# Fitting a minibinder to a DUF1878 protein

A surface made of helices and loops poses a mixed chemical problem. On the DUF1878 domain-containing protein of *Pontibacillus halophilus*, nonpolar side chains lie among charges and backbone polar groups. A binder must cover the former while compensating the latter for any water it displaces.

Target sequence: MVADGEQKGKEVEQLDFYIRLLVSMEQFEQYPFTRMIIQNGLNEEEYQELLRLLERLNAELVNLKHDGMMDFTKLLIHFAGMLNVKLHPDEVMDALISQQMYVDLMKTFKHIKAQKLF

Starting 92-residue minibinder: DSLKEIFKEIVDYNVRRKERVLKRNNLSEEEIEKVLEKAREIAEKIEEKIEEISKDEDESIDNIIDILIFFRSAFRYEFDKLVEKALEEKKK

Predicted complex (target, then binder):
Amino acid sequence: MVADGEQKGKEVEQLDFYIRLLVSMEQFEQYPFTRMIIQNGLNEEEYQELLRLLERLNAELVNLKHDGMMDFTKLLIHFAGMLNVKLHPDEVMDALISQQMYVDLMKTFKHIKAQKLF
Amino acid sequence: DSLKEIFKEIVDYNVRRKERVLKRNNLSEEEIEKVLEKAREIAEKIEEKIEEISKDEDESIDNIIDILIFFRSAFRYEFDKLVEKALEEKKK
């Protein structure tokens, strides 16, 4: 019984080492959003919830554009408020764009912030 | 208005997550409802402050986002304490 806990602890340490090796590879620079998920310690449920949030907001953006709307500030506020607390909205925006995920949505958010600064 | 409604969605999301935690730890429906009622009271107090701030129409989008994130953190901090206390009491 105690041996099972010790063996799992050693397996976790080995997996952590393998993950650090993978993240250190030069090719991983192409995956800044994936790196962010790993480095901030999101579990699978948190990751899937983030993807569902992004998909919902993206679908809403498409519908609003189809309806001729021009102001998407509510979507930005929604994103910032519902984003997992382990992550920062600005960093997520940059990481998603760089990894070519939800690019139109994230660029819309960055545009809103740039227009409303000052 | 918009800010208050988004905060309500944040509260609903966090409540559902913690309700699942409480159920997995064998709290009764009555025990869970007591925790959730206290969480709703905290949320209502925060909503009142959001209404006060919403009267200031000159806030920049960055300030609005910072305020929302602040109130989300405040709610989570208080709610996490309620949940932890309830879990500790159940272990007794």
């Amino acid at each position: 019984m105690v041996a099972d806990g010790e063996q799992k602890g050693k397996e976790v340490e080995q997996l952590d080492f393998y993950i650090r090796l993978l993240v250190s590879m030069e090719q991983f620079e192409q995956y800044p959003f994936t790196r962010m998920i790993i480095q901030n310690g999101l579990n699978e449920e948190e990751y899937q919830e983030l993807l569902r949030l992004l998909e919902r907001l993206n679908a809403e953006l498409v519908n609003l554009k189809h309806d001729g709307m021009m102001d998407f500030t509510k979507l930005l506020i929604h994103f910032a408020g519902m984003l997992n607390v382990k992550l920062h909205p600005d960093e997520v925006m940059d990481a998603l764009i760089s990894q070519q995920m939800y690019v139109d949505l994230m660029k819309t958010f960055k545009h809103i912030k740039a227009q409303k600064l000052f | 208005d918009s800010l208050k409604e988004i905060f309500k969605e944040i509260v609903d999301y966090n409540v559902r997550r913690k309700e699942r935690v409480l159920k997995r730890n064998n709290l009764s429906e009555e025990e869970i409802e007591k925790v959730l009622e206290k969480a709703r009271e905290i949320a209502e107090k925060i909503e009142e402050k959001i209404e006060e701030i919403s009267k200031d129409e000159d806030e920049s989008i960055d300030n609005i986002i910072d305020i929302l994130i602040f109130f989300r953190s405040a709610f989570r901090y208080e709610f996490d304490k309620l949940v932890e206390k309830a879990l500790e009491e159940k272990k007794k």

All structures and binding outcomes here were computed, and none was measured. Each variant was compared with the reference, the best design up to that point. The starting design had no reliably modelled binding position.

## 1. I10S

Binder Ile10, in the first helix, had no assignable contacts at this stage. If it became serine, binding was predicted to be poorer. The variant also lacked a dependable placement, so no contact could explain the decline.

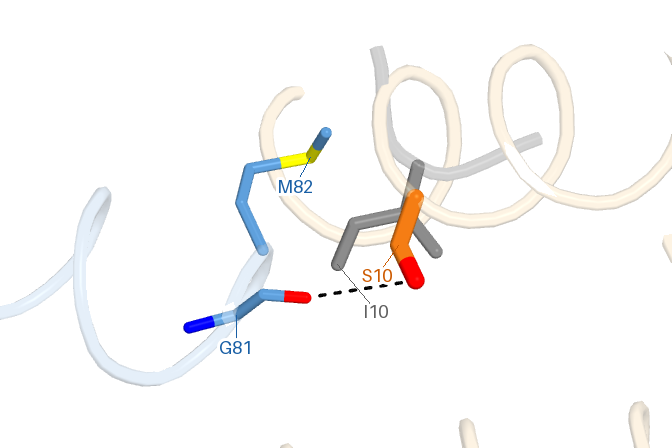
I10S is shown near target Gly81 and Met82, with the old side chain gray, the new one orange and target residues blue. Here and below, any dashes link polar atoms that lie close in one sampled model; some don't hold up in repeat predictions, and the text doesn't count them.

## 2. D62N

Binder Asp62, in the third helix, likewise had no defined partner. When asparagine was introduced, predicted binding improved greatly, and this variant became the reference. The complex now had a credible geometry, with Asn62 hydrogen-bonded to the backbone of target Lys113. An amide can donate a hydrogen bond to a backbone carbonyl, whereas a carboxylate cannot, which may explain the gain.

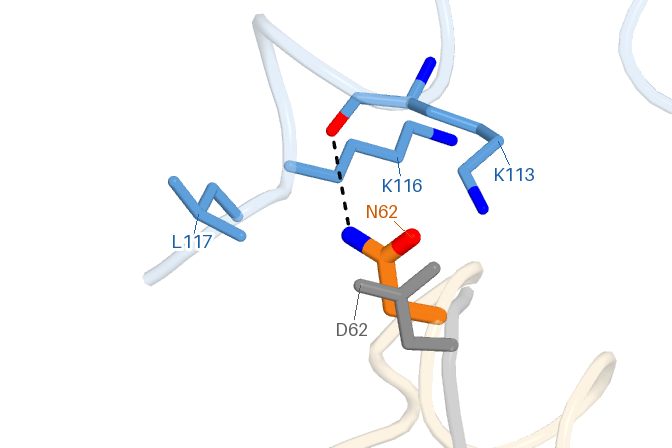
D62N is shown with target Lys113, Lys116 and Leu117.

## 3. N62I/R72K

Binder Asn62 held the backbone of target Lys113. Further along the third helix, Arg72 hydrogen-bonded to the backbone of target Leu83, Asn84 and Leu87 and lay against Val85. The computed reading on the pair was a large loss in affinity. No trustworthy placement remained. Isoleucine cannot reproduce the amide's hydrogen bond, a plausible cause, but this variant alone could not separate the two mutations.

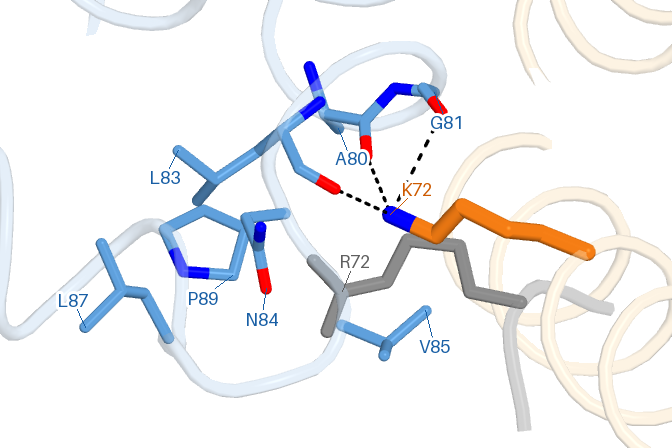
R72K, one of the paired mutations, is shown with target Ala80, Gly81, Leu83, Asn84, Val85, Leu87 and Pro89.

## 4. S60P

Binder Ser60, early in the third helix, made no persistent target contact. In silico, the proline variant's affinity declined sharply. Pro60 touched target Leu117, but binder Ile6 lost target Lys74, and binder Ile10 lost Ile77 and His78. The rigid ring may have altered how the helices sat together, costing packing far from the mutation.

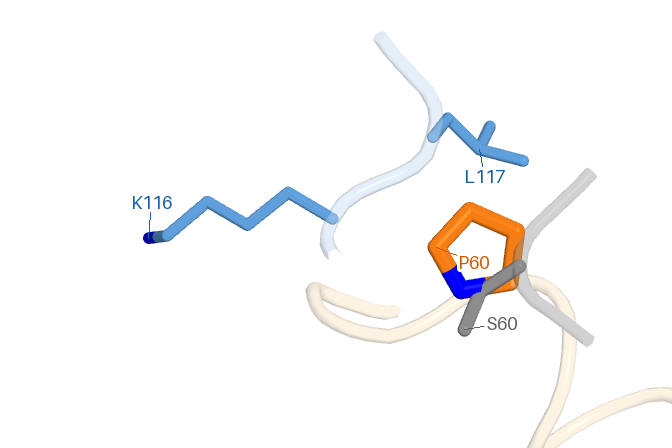
S60P is shown with target Lys116 and Leu117.

## 5. F7Y

Binder Phe7, in the first helix, had no lasting contact with the target. Owing to the tyrosine, the modelled complex weakened greatly. Tyr7 found no partner either. Binder Asn62 gained another hydrogen bond to target Lys113, but binder Arg17 lost its bond to the Met82 backbone, and binder Leu68 left Ala80. The effect seemed indirect, perhaps because the hydroxyl disturbed the binder's own packing.

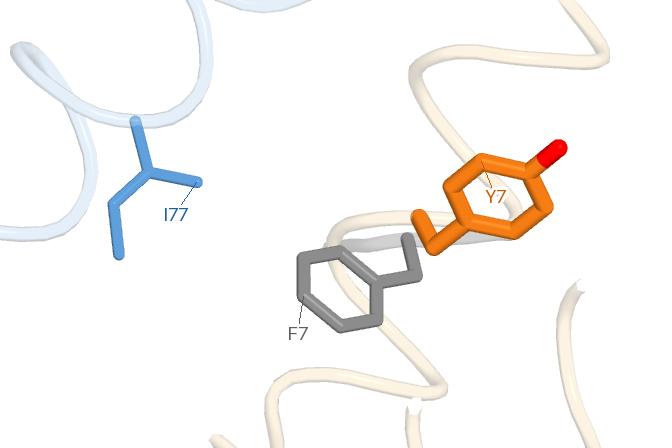
F7Y is shown with target Ile77.

## 6. K18A/S60Y

Neither binder Lys18, in the first helix, nor Ser60 consistently touched the target. Here the mutations raised predicted binding, and both entered the reference. Neither new residue engaged the target. Elsewhere, binder Asn62 added a hydrogen bond to target Lys113, and binder Arg20 no longer sat near the like-charged target Arg52, although binder Ile61 lost Leu76 and Ile77. Reduced repulsion may have helped, but neither mutation could be credited individually.

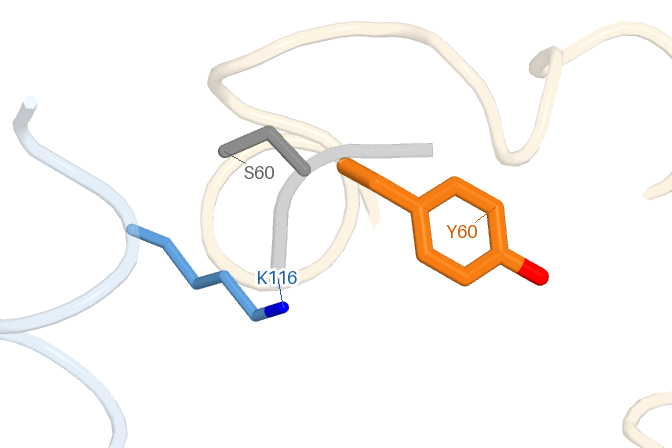
S60Y, one of the paired mutations, is shown with target Lys116.

## 7. Y13F

Binder Tyr13, in the first helix, hydrogen-bonded to target Glu49 and rested on Met82. If phenylalanine took its place, binding was expected to be comparable, so the reference stayed. Phe13 packed against both residues, and binder Glu9 gained packing with target His78. The ring apparently mattered more than its hydroxyl.

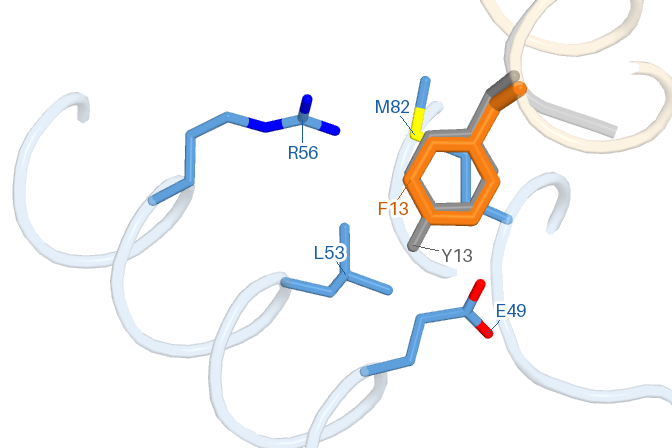
Y13F is shown with target Glu49, Leu53, Arg56 and Met82.

## 8. E9L/N14L

On the binder's first helix, Glu9 hydrogen-bonded to target His78, and Asn14 to the backbone of target Gly81. When both became leucine, predicted binding was severely weakened, and the binder lost its defined placement. Leucine could supply neither bond and may have left polar groups unsatisfied, though each mutation's share was unknown.

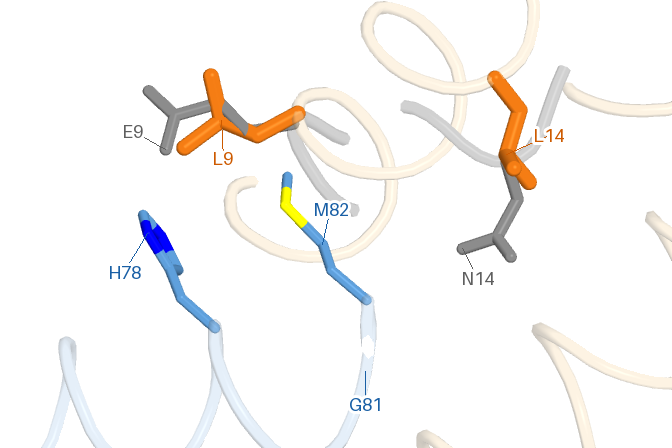
E9L and N14L are shown with target His78, Gly81 and Met82.

## 9. E59M

Binder Glu59, in the loop before the third helix, only grazed target Lys116. The prediction for methionine was a steep drop in affinity, with no reliable binding geometry. So marginal a contact did not explain this, although losing a negative charge near the lysine may have contributed.

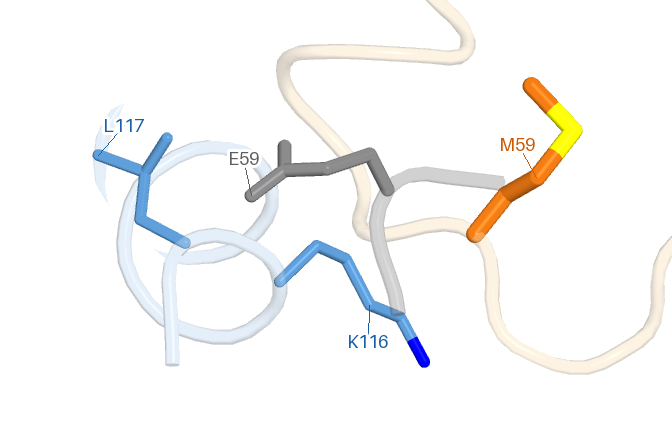
E59M is shown with target Lys116 and Leu117, the variant laid onto the earlier design's pose.

## 10. R17H

Binder Arg17, in the first helix, lay against target Glu49, formed a salt bridge with it and hydrogen-bonded to the Met82 backbone. In silico, the histidine variant's affinity fell far below the reference, and its placement became uncertain. Shorter and mostly neutral, histidine probably could not serve both partners.

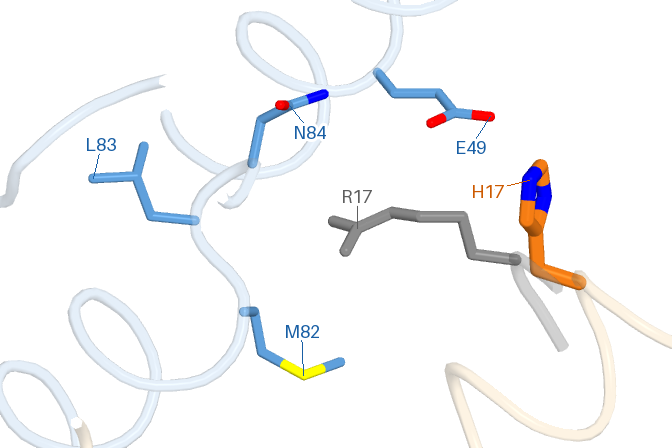
R17H is shown with target Glu49, Met82, Leu83 and Asn84.

## 11. I10M

Binder Ile10 by now nestled against target Ile77, His78, Gly81 and Met82. With methionine, the computed complex weakened markedly. Met10 kept only Gly81. Binder Ile6 moved from target Lys74 to Gly81, and binder Glu9 gained Met82 and a salt bridge with Arg56, but the Asn14 bond to Gly81 and the Arg17 salt bridge disappeared. Since serine had also fared worse, this position seemed to need both isoleucine's nonpolar bulk and its branched shape.

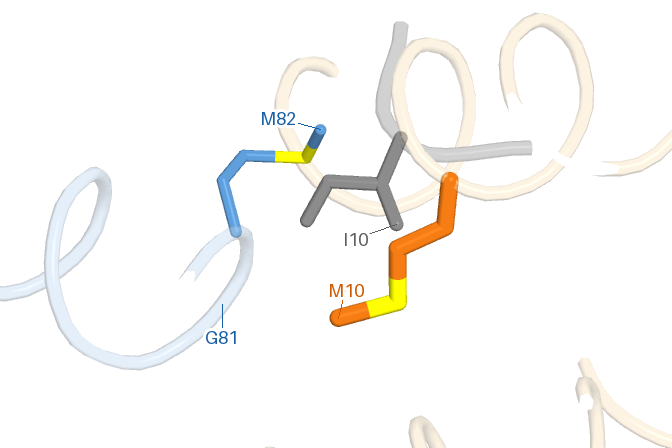
I10M is shown with target Gly81 and Met82, the old binder laid onto the new pose.

## 12. I69T

Binder Ile69, in the third helix, leaned on target His88 and Pro89. Here threonine kept predicted binding about steady, and the reference was retained. Thr69 made no stable contact, while binder Arg72 gained packing on target Gly81 and a bond to the Ala80 backbone. The lost packing was perhaps dispensable, or offset by these gains.

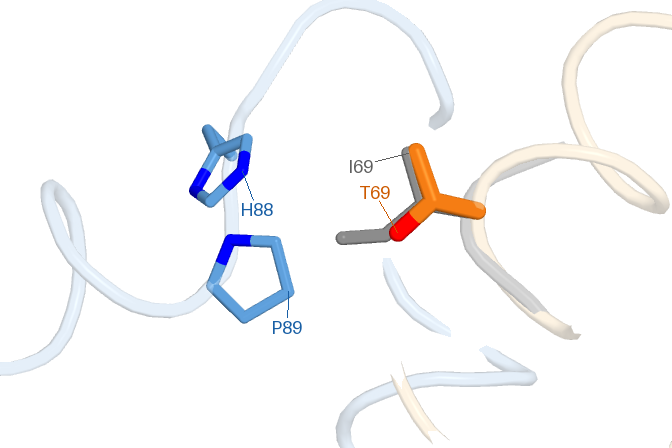
I69T is shown with target His88 and Pro89.

## 13. R17D

Binder Arg17 still linked target Glu49 and the Met82 backbone. If aspartate replaced it, binding was predicted to be much poorer. Asp17 held neither partner, and new packing between binder Ile61 and target Ile77 did not compensate. As with histidine, the likely deficit was reach and positive charge, here possibly worsened by repulsion from Glu49.

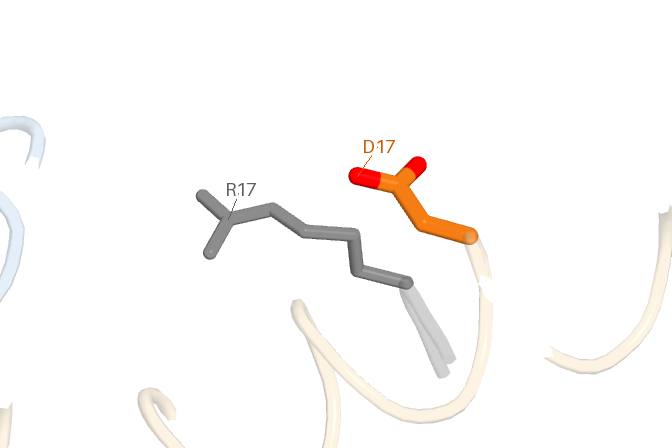
R17D is shown with the old binder laid onto the new pose and no target residue close enough to draw.

## 14. R72K

Binder Arg72 bonded to the backbone of target Leu83, Asn84 and Leu87 and touched Val85. When lysine was introduced alone, predicted binding improved, giving a new reference. Lys72 bonded to the backbone of Ala80 and Leu83 and packed against Gly81 and Val85, while binder Leu68 lost Ala80. Its compact ammonium group may have fitted the carbonyls at this helix end better. The result also implicated N62I in variant 3's decline, although the background differed.

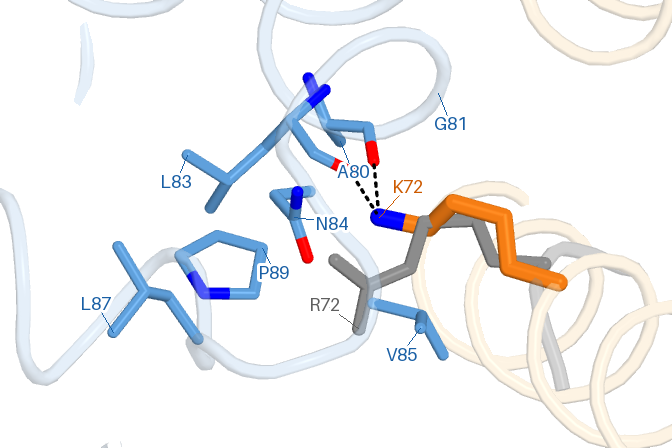
R72K is shown with target Ala80, Gly81, Leu83, Asn84, Val85, Leu87 and Pro89.

## 15. D58E

Binder Asp58, a loop residue, brushed target Lys116, Leu117 and Phe118. The computed reading on glutamate was no real difference in affinity, and aspartate was kept. Glu58 only skimmed Lys116. Preserving the charge at such a peripheral position presumably changed little.

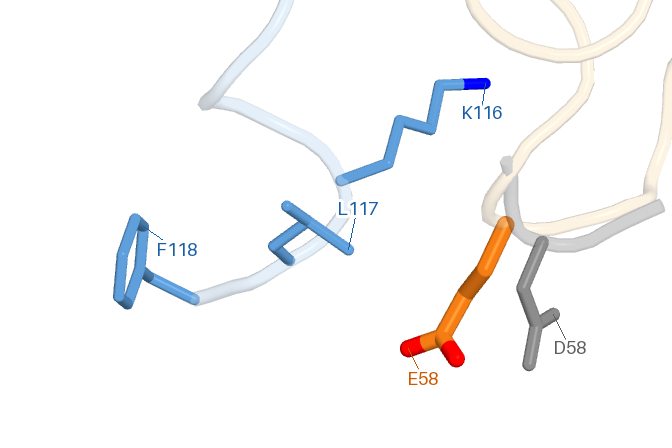
D58E is shown with target Lys116, Leu117 and Phe118.

## 16. K72Q

Binder Lys72 bonded to the backbone of target Ala80 and Leu83 and touched Gly81 and Val85. In silico, the glutamine variant's affinity declined greatly. Gln72 merely packed against Ala80 and Gly81, and the binder shifted: Ile61 left target Thr73, and Asn62 lost its bonds to Lys113. Arginine and lysine had both engaged this backbone, suggesting that it needed a long, positively charged donor.

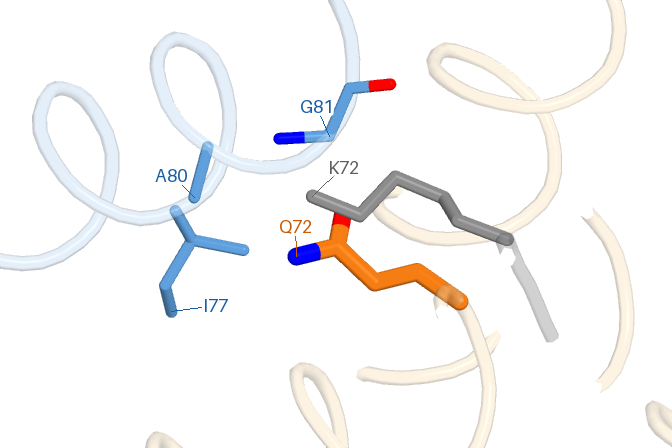
K72Q is shown with target Ile77, Ala80 and Gly81, the old binder laid onto the new pose.

## What the target asks of a binder

The best design, variant 14, carried K18A/S60Y/D62N/R72K. It had a confidently modelled interface and was predicted to bind far better than the start.

Final sequence: DSLKEIFKEIVDYNVRRAERVLKRNNLSEEEIEKVLEKAREIAEKIEEKIEEISKDEDEYINNIIDILIFFKSAFRYEFDKLVEKALEEKKK

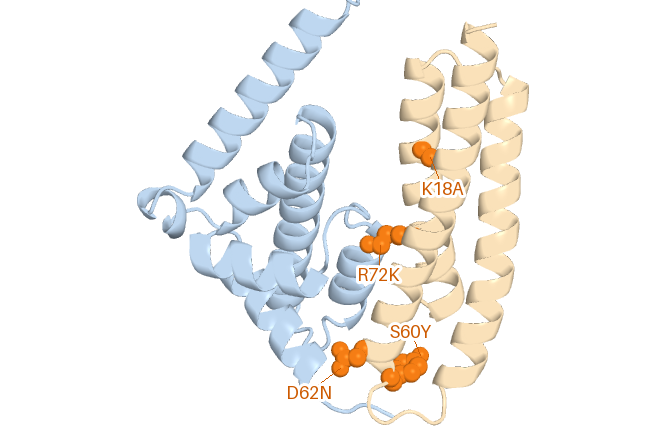
The final complex is shown with the target pale blue, the binder pale orange and side chains that differ from the start as orange spheres.

The predictions favored hydrogen bonds to the target's backbone around a closely fitted nonpolar patch. On the binder's third helix, they favored a neutral amide at 62 for target Lys113, and a cation at 72, preferably lysine, for Ala80 and Leu83. On the first helix, they favored isoleucine at 10 against target Ile77, His78, Gly81 and Met82, and arginine at 17 to join Glu49 and Met82. Binder Glu9 and Asn14, tested only together, were best left polar.

Other modelled contacts went untested. Binder Ile6, Ile61, Ile65, Leu68 and Arg76 supplied packing, while Asp1, Arg20 and Arg24 formed salt bridges with target Lys74, Glu49 and Glu45, respectively.

Phenylalanine at binder position 13, glutamate at 58 and threonine at 69 were tolerated. The predictions argued against removing the charge at 17 or 72, placing an acid at 62, or reshaping Ile10. They also disfavored Tyr7, Met59 and Pro60, showing that positions with little or no direct contact could still govern the modelled fit.